Researcher: The target is an anti-sigma factor antagonist from Rhodococcus, possibly a single domain of it.

Target sequence: MSIDAVAAGFEVFEVTVTHVYDLTILSVSGELDLVTAPQLTESIDAVITEHTPAALIIDLTGVPFLASMGMTVLVRTCEYLGRSTRFAVVADGPRTSRPLTLMGLDDTFALYSDLGSAVAALAS

Starting minibinder: DKKEIKKFFYDIQDLMDDILEEAQQFVKKKSGNDDEGKRIWRKIREDYFFITLILEIVLFIILNQ

Predicted starting complex, target first:
């Protein structure tokens, strides 16, 4: 990230991993799209391989924009985990939760508006 | 600049979401939840996804010139 990009308000894409008992939380920051989706996929693969969590939460509250390829990663993650790992997404923004609900993906995976609710639901 | 181009595409995506939401309401009013309405709504969402994916690719090409 160049100084000019930071000054113009561009965000660096990051995925932060937090483990709480057998629950893993992937906190995503920056736009989730064609360019950045591979980094999220890599983080998901690493978590599954290294920790075999009972539950996985992808927290999108730090994502200002969720594009089509980002939605694809979420669906493929849900399909890959199947019934072996509980899965939820956290999103509350107009460019994250809204497109997810319009596409009907809240029928595909659990969608919460805040992390606390997702943790409470999946930590049991 | 790249920030302004990106903002323009976000505004287009907002418009696409508004159109999709209005289309959902229209299908619900005309067909409710019958099989024909469900089929039409699924097709509309598929077209929306395809169009927005194309927009995402176009943005990538523009930003990497």
């Amino acid at each position: 990230m160049s100084i000019d990009a930071v000054a113009a308000g561009f965000e660096v894409f990051e995925v932060t991993v937090t483990h709480v008992y057998d629950l893993t939380i992937l906190s995503v920051s920056g736009e989730l799209d064609l360019v950045t989706a591979p980094q999220l996929t890599e983080s998901i693969d690493a978590v599954i391989t290294e920790h075999t969590p009972a539950a996985l939460i992808i927290d999108l509250t730090g994502v200002p924009f969720l594009a089509s390829m980002g939605m694809t990663v979420l669906v493929r993650t849900c399909e890959y985990l199947g019934r072996s790992t509980r899965f939820a997404v956290v999103a509350d923004g107009p460019r994250t939760s809204r497109p997810l609900t319009l596409m009907g993906l809240d029928d595909t995976f659990a969608l919460y508006s805040d992390l606390g609710s997702a943790v409470a639901a999946l930590a049991s | 600049d790249k920030k302004e181009i990106k903002k323009f595409f976000y505004d287009i995506q907002d418009l696409m979401d508004d159109i999709l939401e209005e289309a959902q309401q229209f299908v619900k009013k005309k067909s409710g939840n019958d099989d024909e309405g469900k089929r039409i709504w699924r097709k509309i969402r598929e077209d929306y996804f395809f169009i927005t994916l194309i927009l995402e690719i176009v943005l990538f090409i523009i930003l990497n010139q």

Modeller: All structures and binding effects here are computed predictions, not experimental measurements.

Researcher: What does E56D do? In the binder's second helix, Glu56 lies near target Asp33 and Ala67 and hydrogen-bonds to the backbone of Leu34, Ser68 and Met69.

Modeller: Predicted binding is reduced. Asp56 holds Leu34 but seems too short to reach Ser68 and Met69 as well, while still facing Asp33's like charge.

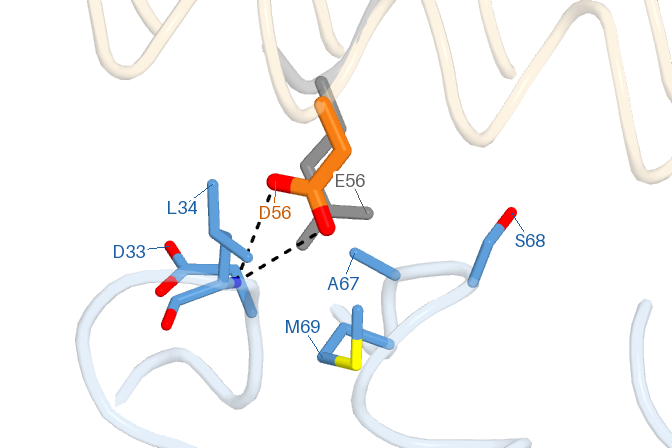
E56D near target Asp33, Leu34 and Ser68, with the old side chain gray, the new orange and target residues blue. Throughout, dashed lines are the polar contacts of just the one model drawn; some don't hold up in repeat predictions, and the text doesn't count them.

Researcher: And W41I/T52K/L59R, in the same helix? Trp41 grazes target Leu102, Thr52 hydrogen-bonds to Ser68, and Leu59 has no stable partner.

Modeller: Predicted affinity increases, making this the current lead. Lys52 bonds to the target's Leu66 backbone and meets Ala67, Arg59 forms a salt bridge with Glu31, and Ile41 makes no lasting contact. The long, positive side chains plausibly help, though their contributions are inseparable here.

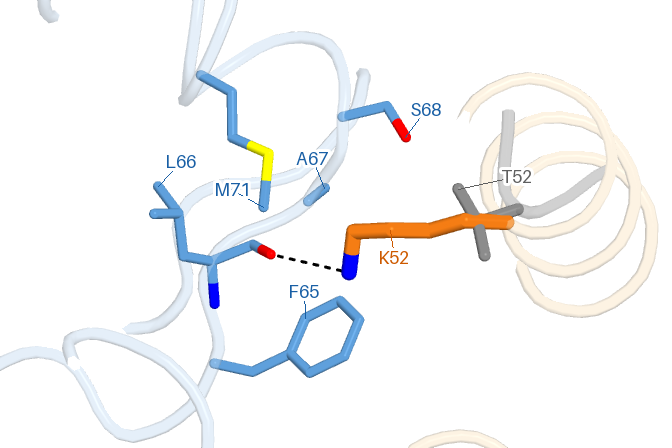
T52K beside target Leu66, Ala67 and Ser68.

Researcher: What about E21D/R45M/F49Y? First-helix Glu21 pairs with target Arg98, Arg45 bonds to the Leu102 backbone, and Phe49 rests against Ser68, Met71 and Met103.

Modeller: This mutant is predicted to diminish binding. Asp21 keeps the salt bridge, but Met45 lacks the backbone bond, and Tyr49 trades both target methionines for a hydrogen bond to Thr72. Either loss could matter.

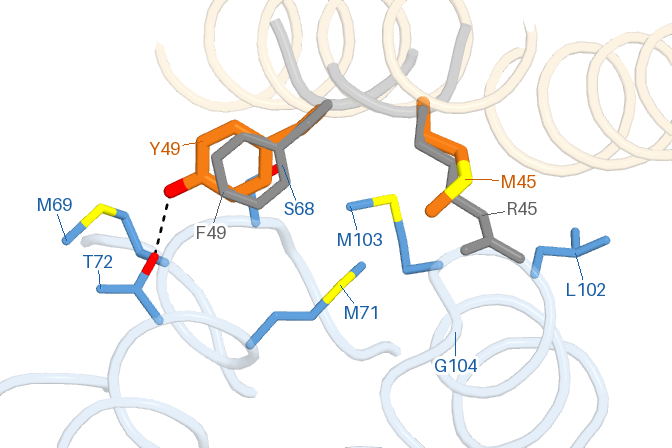
F49Y and R45M around target Met71, Thr72, Leu102 and Met103.

Researcher: And E21S/Y48F/E56T? Glu21 pairs with target Arg98, Tyr48 touches Met103, and Glu56 now contacts Phe65, Ala67 and Ser68.

Modeller: Predicted affinity decreases. All three replacements only skim the target, so losing the salt bridge and the bonds to target Ser68 may contribute.

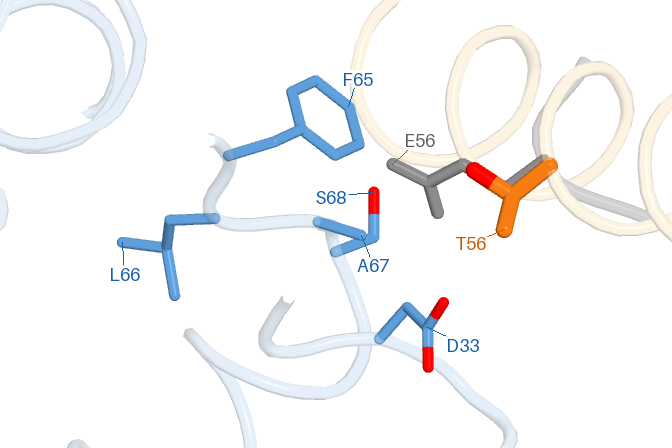
E56T near target Asp33, Ala67 and Ser68.

Researcher: What of Q13Y? Gln13, in the first helix, leans on target Phe65.

Modeller: Predicted binding is unchanged, so Gln13 stays. Tyrosine meets the same residue, with no evident benefit from its ring.

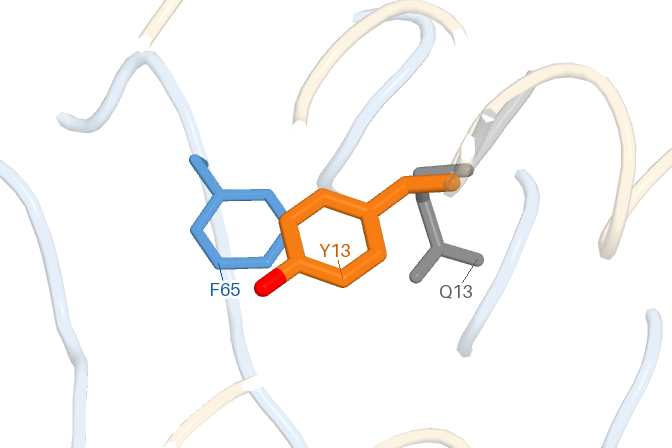
Q13Y beside target Phe65.

Researcher: How does E56D fare in the current lead, where Glu56 touches target Phe65 and Ala67 and bonds to Ser68's side chain and backbone?

Modeller: Predicted binding is improved, and this becomes the current lead. Asp56 retains target Ala67 and the Ser68 backbone bond, while binder Lys52 gains Met71 and Arg59 gains Phe65. The shorter acid may leave room for these neighbours, which were absent when it was first tried.

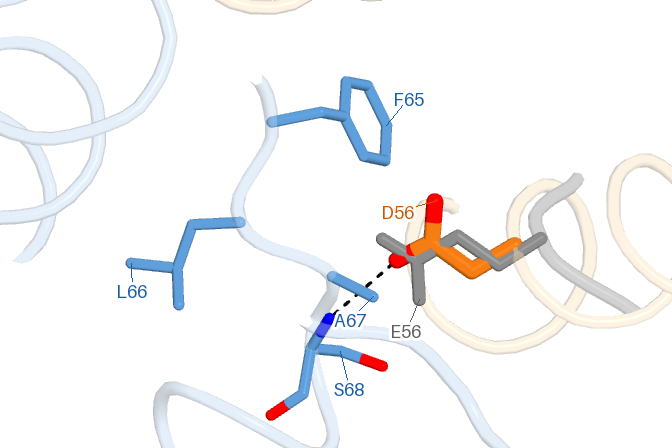
E56D beside target Phe65, Ala67 and Ser68.

Researcher: And Q24F/D56F/R59N? First-helix Gln24 bonds to the target's Leu102 backbone, Asp56 to Ser68's, and Arg59 pairs with Glu31.

Modeller: Predicted affinity decreases sharply. Phe24 touches target Leu102, Phe56 moves to Asp33 and Leu34, and Asn59 finds no partner. Binder Lys52 also loses its backbone bond. Nonpolar contact apparently cannot replace these polar links.

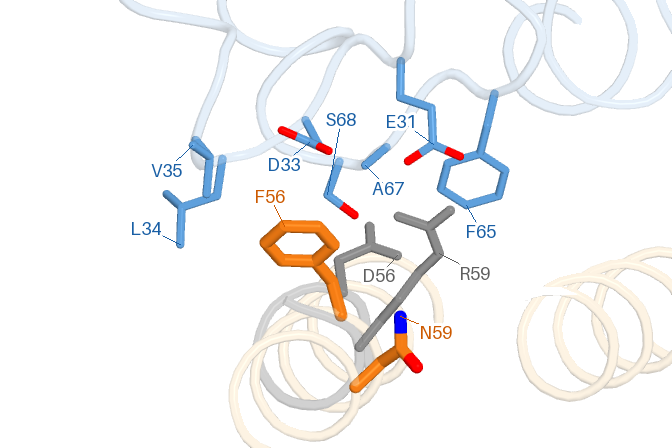
D56F and R59N around target Glu31, Asp33, Leu34 and Ser68.

Researcher: What about E21M/R45M/D56E? The existing residues engage target Arg98, the Leu102 backbone and the Ser68 backbone, respectively.

Modeller: Predicted binding is greatly reduced. The methionines keep nonpolar contacts but give up the salt bridge and backbone bond. Glu56 bonds to target Ser68, yet binder Lys52 and Arg59 lose Met71 and Phe65. These losses probably add up.

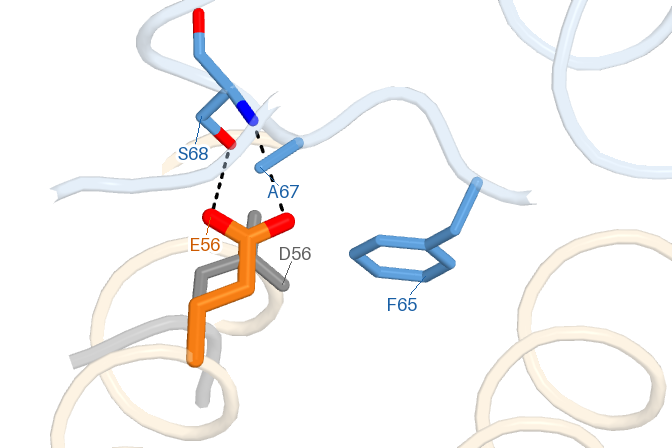
D56E beside target Phe65, Ala67 and Ser68.

Researcher: And D14E/L20I/F60Q? Asp14 pairs with target Arg95, Leu20 touches Leu102, and Phe60 covers Leu34 and Val35.

Modeller: Predicted binding is about the same, so the current lead stands. Glu14 and Ile20 largely disengage, while Gln60 bonds to target Asp33 and keeps Val35. Binder Tyr48 gains Pro99 and Leu102, perhaps compensating.

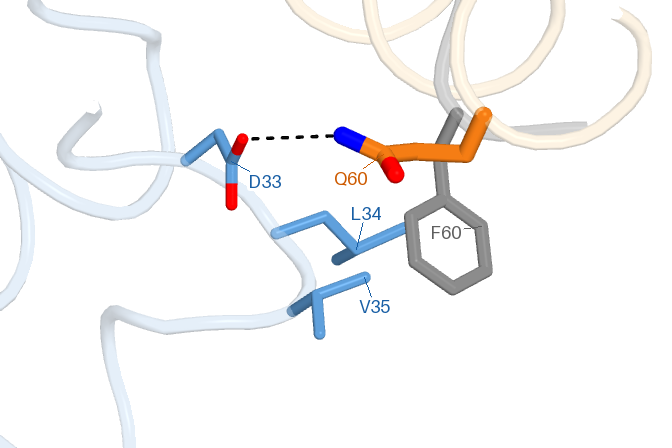
F60Q near target Asp33, Leu34 and Val35.

Researcher: What does R45Q/L53S/D56L do? Arg45 and Asp56 bond to the target backbone, and Leu53 brushes target Ser68.

Modeller: It is predicted to diminish binding. Gln45 preserves its bond and Ser53 adds one to target Ser68, but Leu56 cannot hydrogen-bond through its side chain and shifts toward Asp33 and Leu34. Binder Lys52 loses Leu66, Ala67 and Ser68, a possible cause.

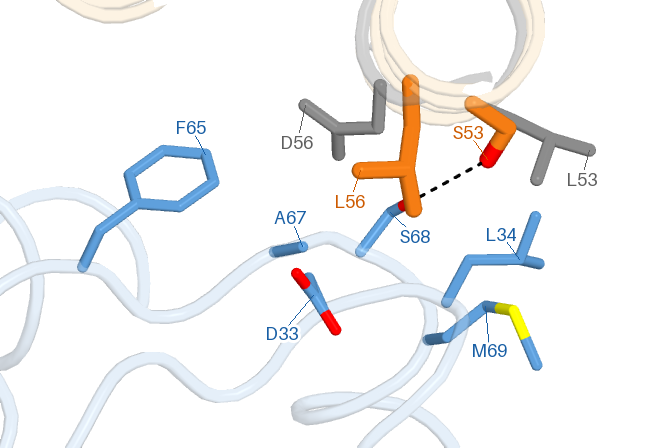
D56L and L53S around target Asp33, Leu34 and Ser68.

Researcher: And Q24K/R45K/D56E? Gln24 and Arg45 both bond to the target's Leu102 backbone, and Asp56 to Ser68's.

Modeller: Predicted affinity decreases. Lys24 keeps its bond, Lys45 switches to target Met103, and Glu56 reaches the backbone of Leu34, Ser68 and Met69. Binder Lys52 again loses its hold around Leu66, which may outweigh the extra bonds.

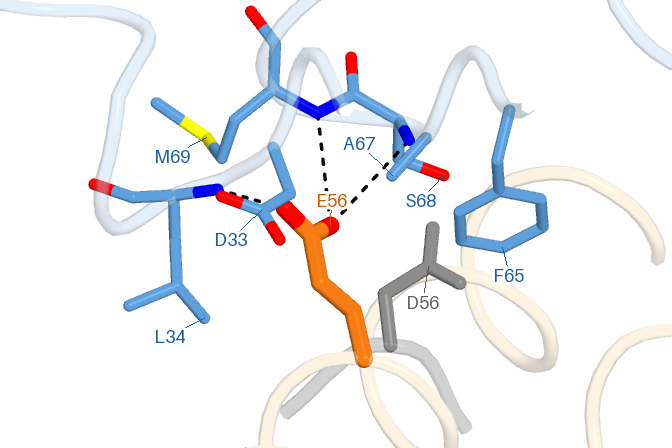
D56E among target Asp33, Leu34, Ser68 and Met69.

Researcher: What about E21D alone? Glu21 pairs with target Arg98 and touches Leu102.

Modeller: Predicted binding is unchanged, and Glu21 stays. Aspartate keeps both contacts, suggesting that either acid suffices and that the earlier E21D/R45M/F49Y suffered from its other substitutions.

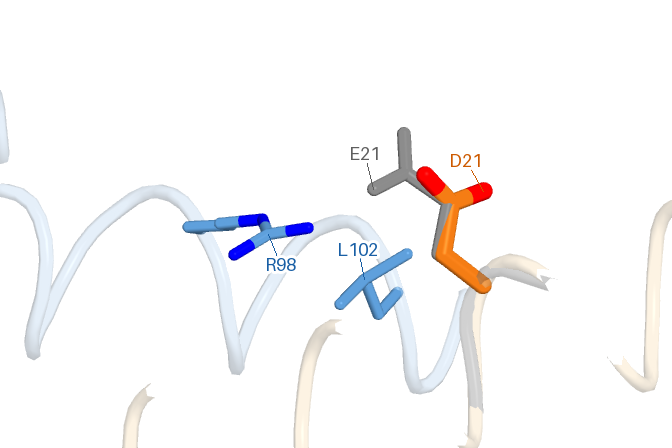
E21D beside target Arg98 and Leu102.

Researcher: And Q13L/Q24L/F49N? Gln13 touches target Phe65, Gln24 bonds to Leu102, and Phe49 spans Ser68, Met71 and Met103.

Modeller: Predicted binding is reduced. Both leucines keep their neighbours, though Leu24 lacks the hydrogen bond. Asn49 bonds to target Ser68 but loses Met71, and binder Asp56 drifts toward the like-charged Asp33. Any of these could be responsible.

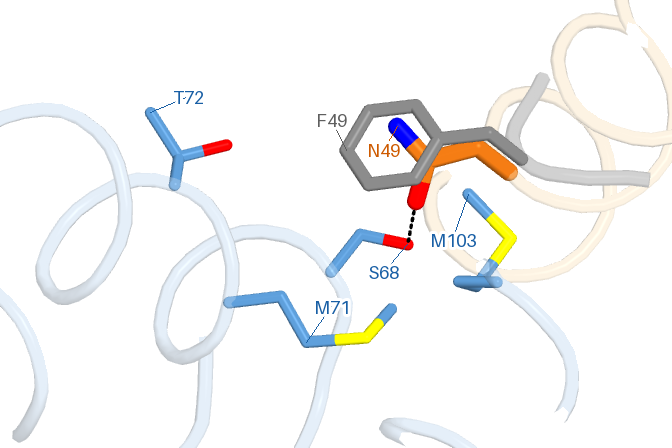
F49N near target Ser68, Met71 and Met103.

Researcher: What of K52F? Lys52 bonds to the target's Leu66 backbone and lies along Ala67, Ser68 and Met71.

Modeller: Predicted affinity decreases. Phe52 meets target Phe65, Ala67 and Ser68, but its ring cannot donate a hydrogen bond, and binder Asp56 loses its own bond too. The site seems to prefer a long, flexible donor.

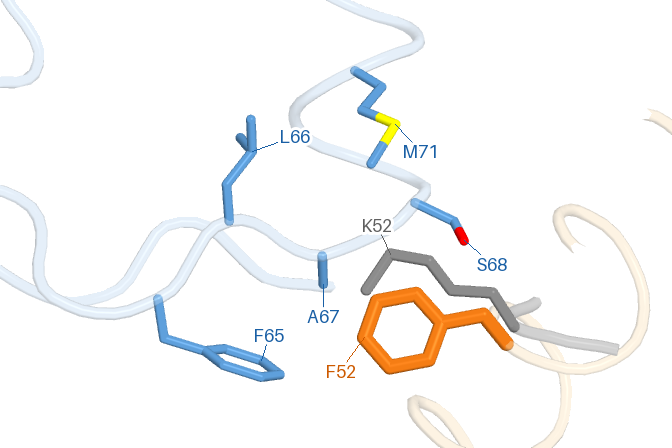
K52F among target Phe65, Leu66, Ser68 and Met71.

Researcher: And R45A/R59H/F60L? Arg45 bonds to target Leu102, Arg59 engages Glu31 and Phe65, and Phe60 covers Leu34 and Val35.

Modeller: Predicted binding is strongly reduced. Leu60 keeps both contacts, but Ala45 retains only target Met103, His59 disengages, and binder Lys52 loses its backbone bond. Removing both arginines is the likely explanation.

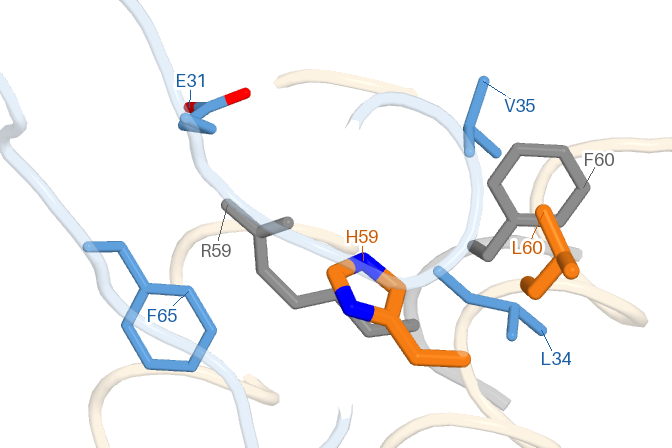
F60L and R59H around target Glu31, Leu34, Val35 and Phe65.

Researcher: What does L20M do? Leu20 sits against target Leu102.

Modeller: Predicted binding is essentially unchanged, so Leu20 stays. Methionine appears to supply an equivalent nonpolar contact.

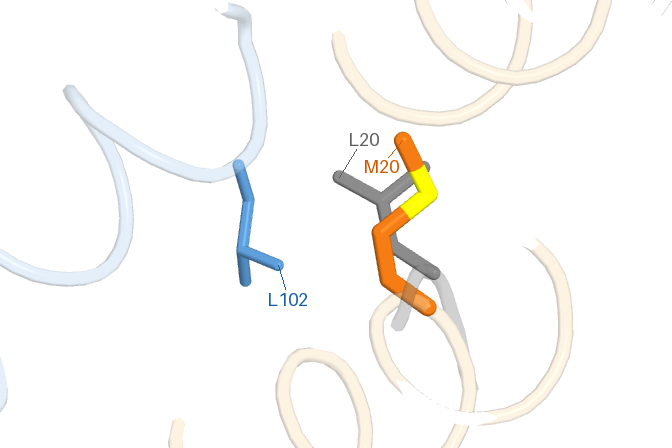
L20M beside target Leu102.

Researcher: Which design is best overall?

Modeller: The current lead, W41I/T52K/E56D/L59R, whose predicted binding is greatly improved over the start: DKKEIKKFFYDIQDLMDDILEEAQQFVKKKSGNDDEGKRIIRKIREDYFFIKLILDIVRFIILNQ

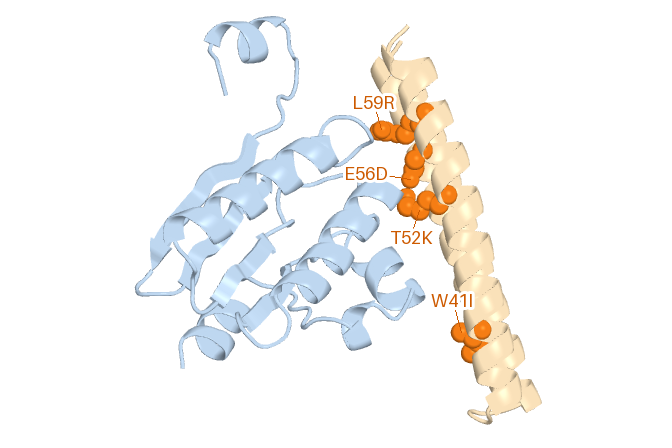
The final complex, with the target pale blue, the binder pale orange and side chains differing from the start as orange spheres.

Researcher: What does this target want from a binder?

Modeller: The predictions favor hydrogen bonds to its exposed backbone, flanked by complementary charges. Binder Lys52 reaches target Leu66, Asp56 reaches Ser68, and Gln24 and Arg45 reach Leu102. Arg59 pairs with target Glu31, an acid at binder position 21 pairs with Arg98, and Phe49 covers the nonpolar Met71 and Met103. The short acid at 56 is favored only in the design carrying Lys52 and Arg59.

Binder positions 13, 20 and 60 tolerate some variation. The predictions argue against swapping the polar anchors for nonpolar or much shorter side chains, and against disturbing Lys52. Every mutant replacing Arg45, Phe49 or Arg59 has reduced predicted binding, although each carries other substitutions, so the case for those residues is less direct.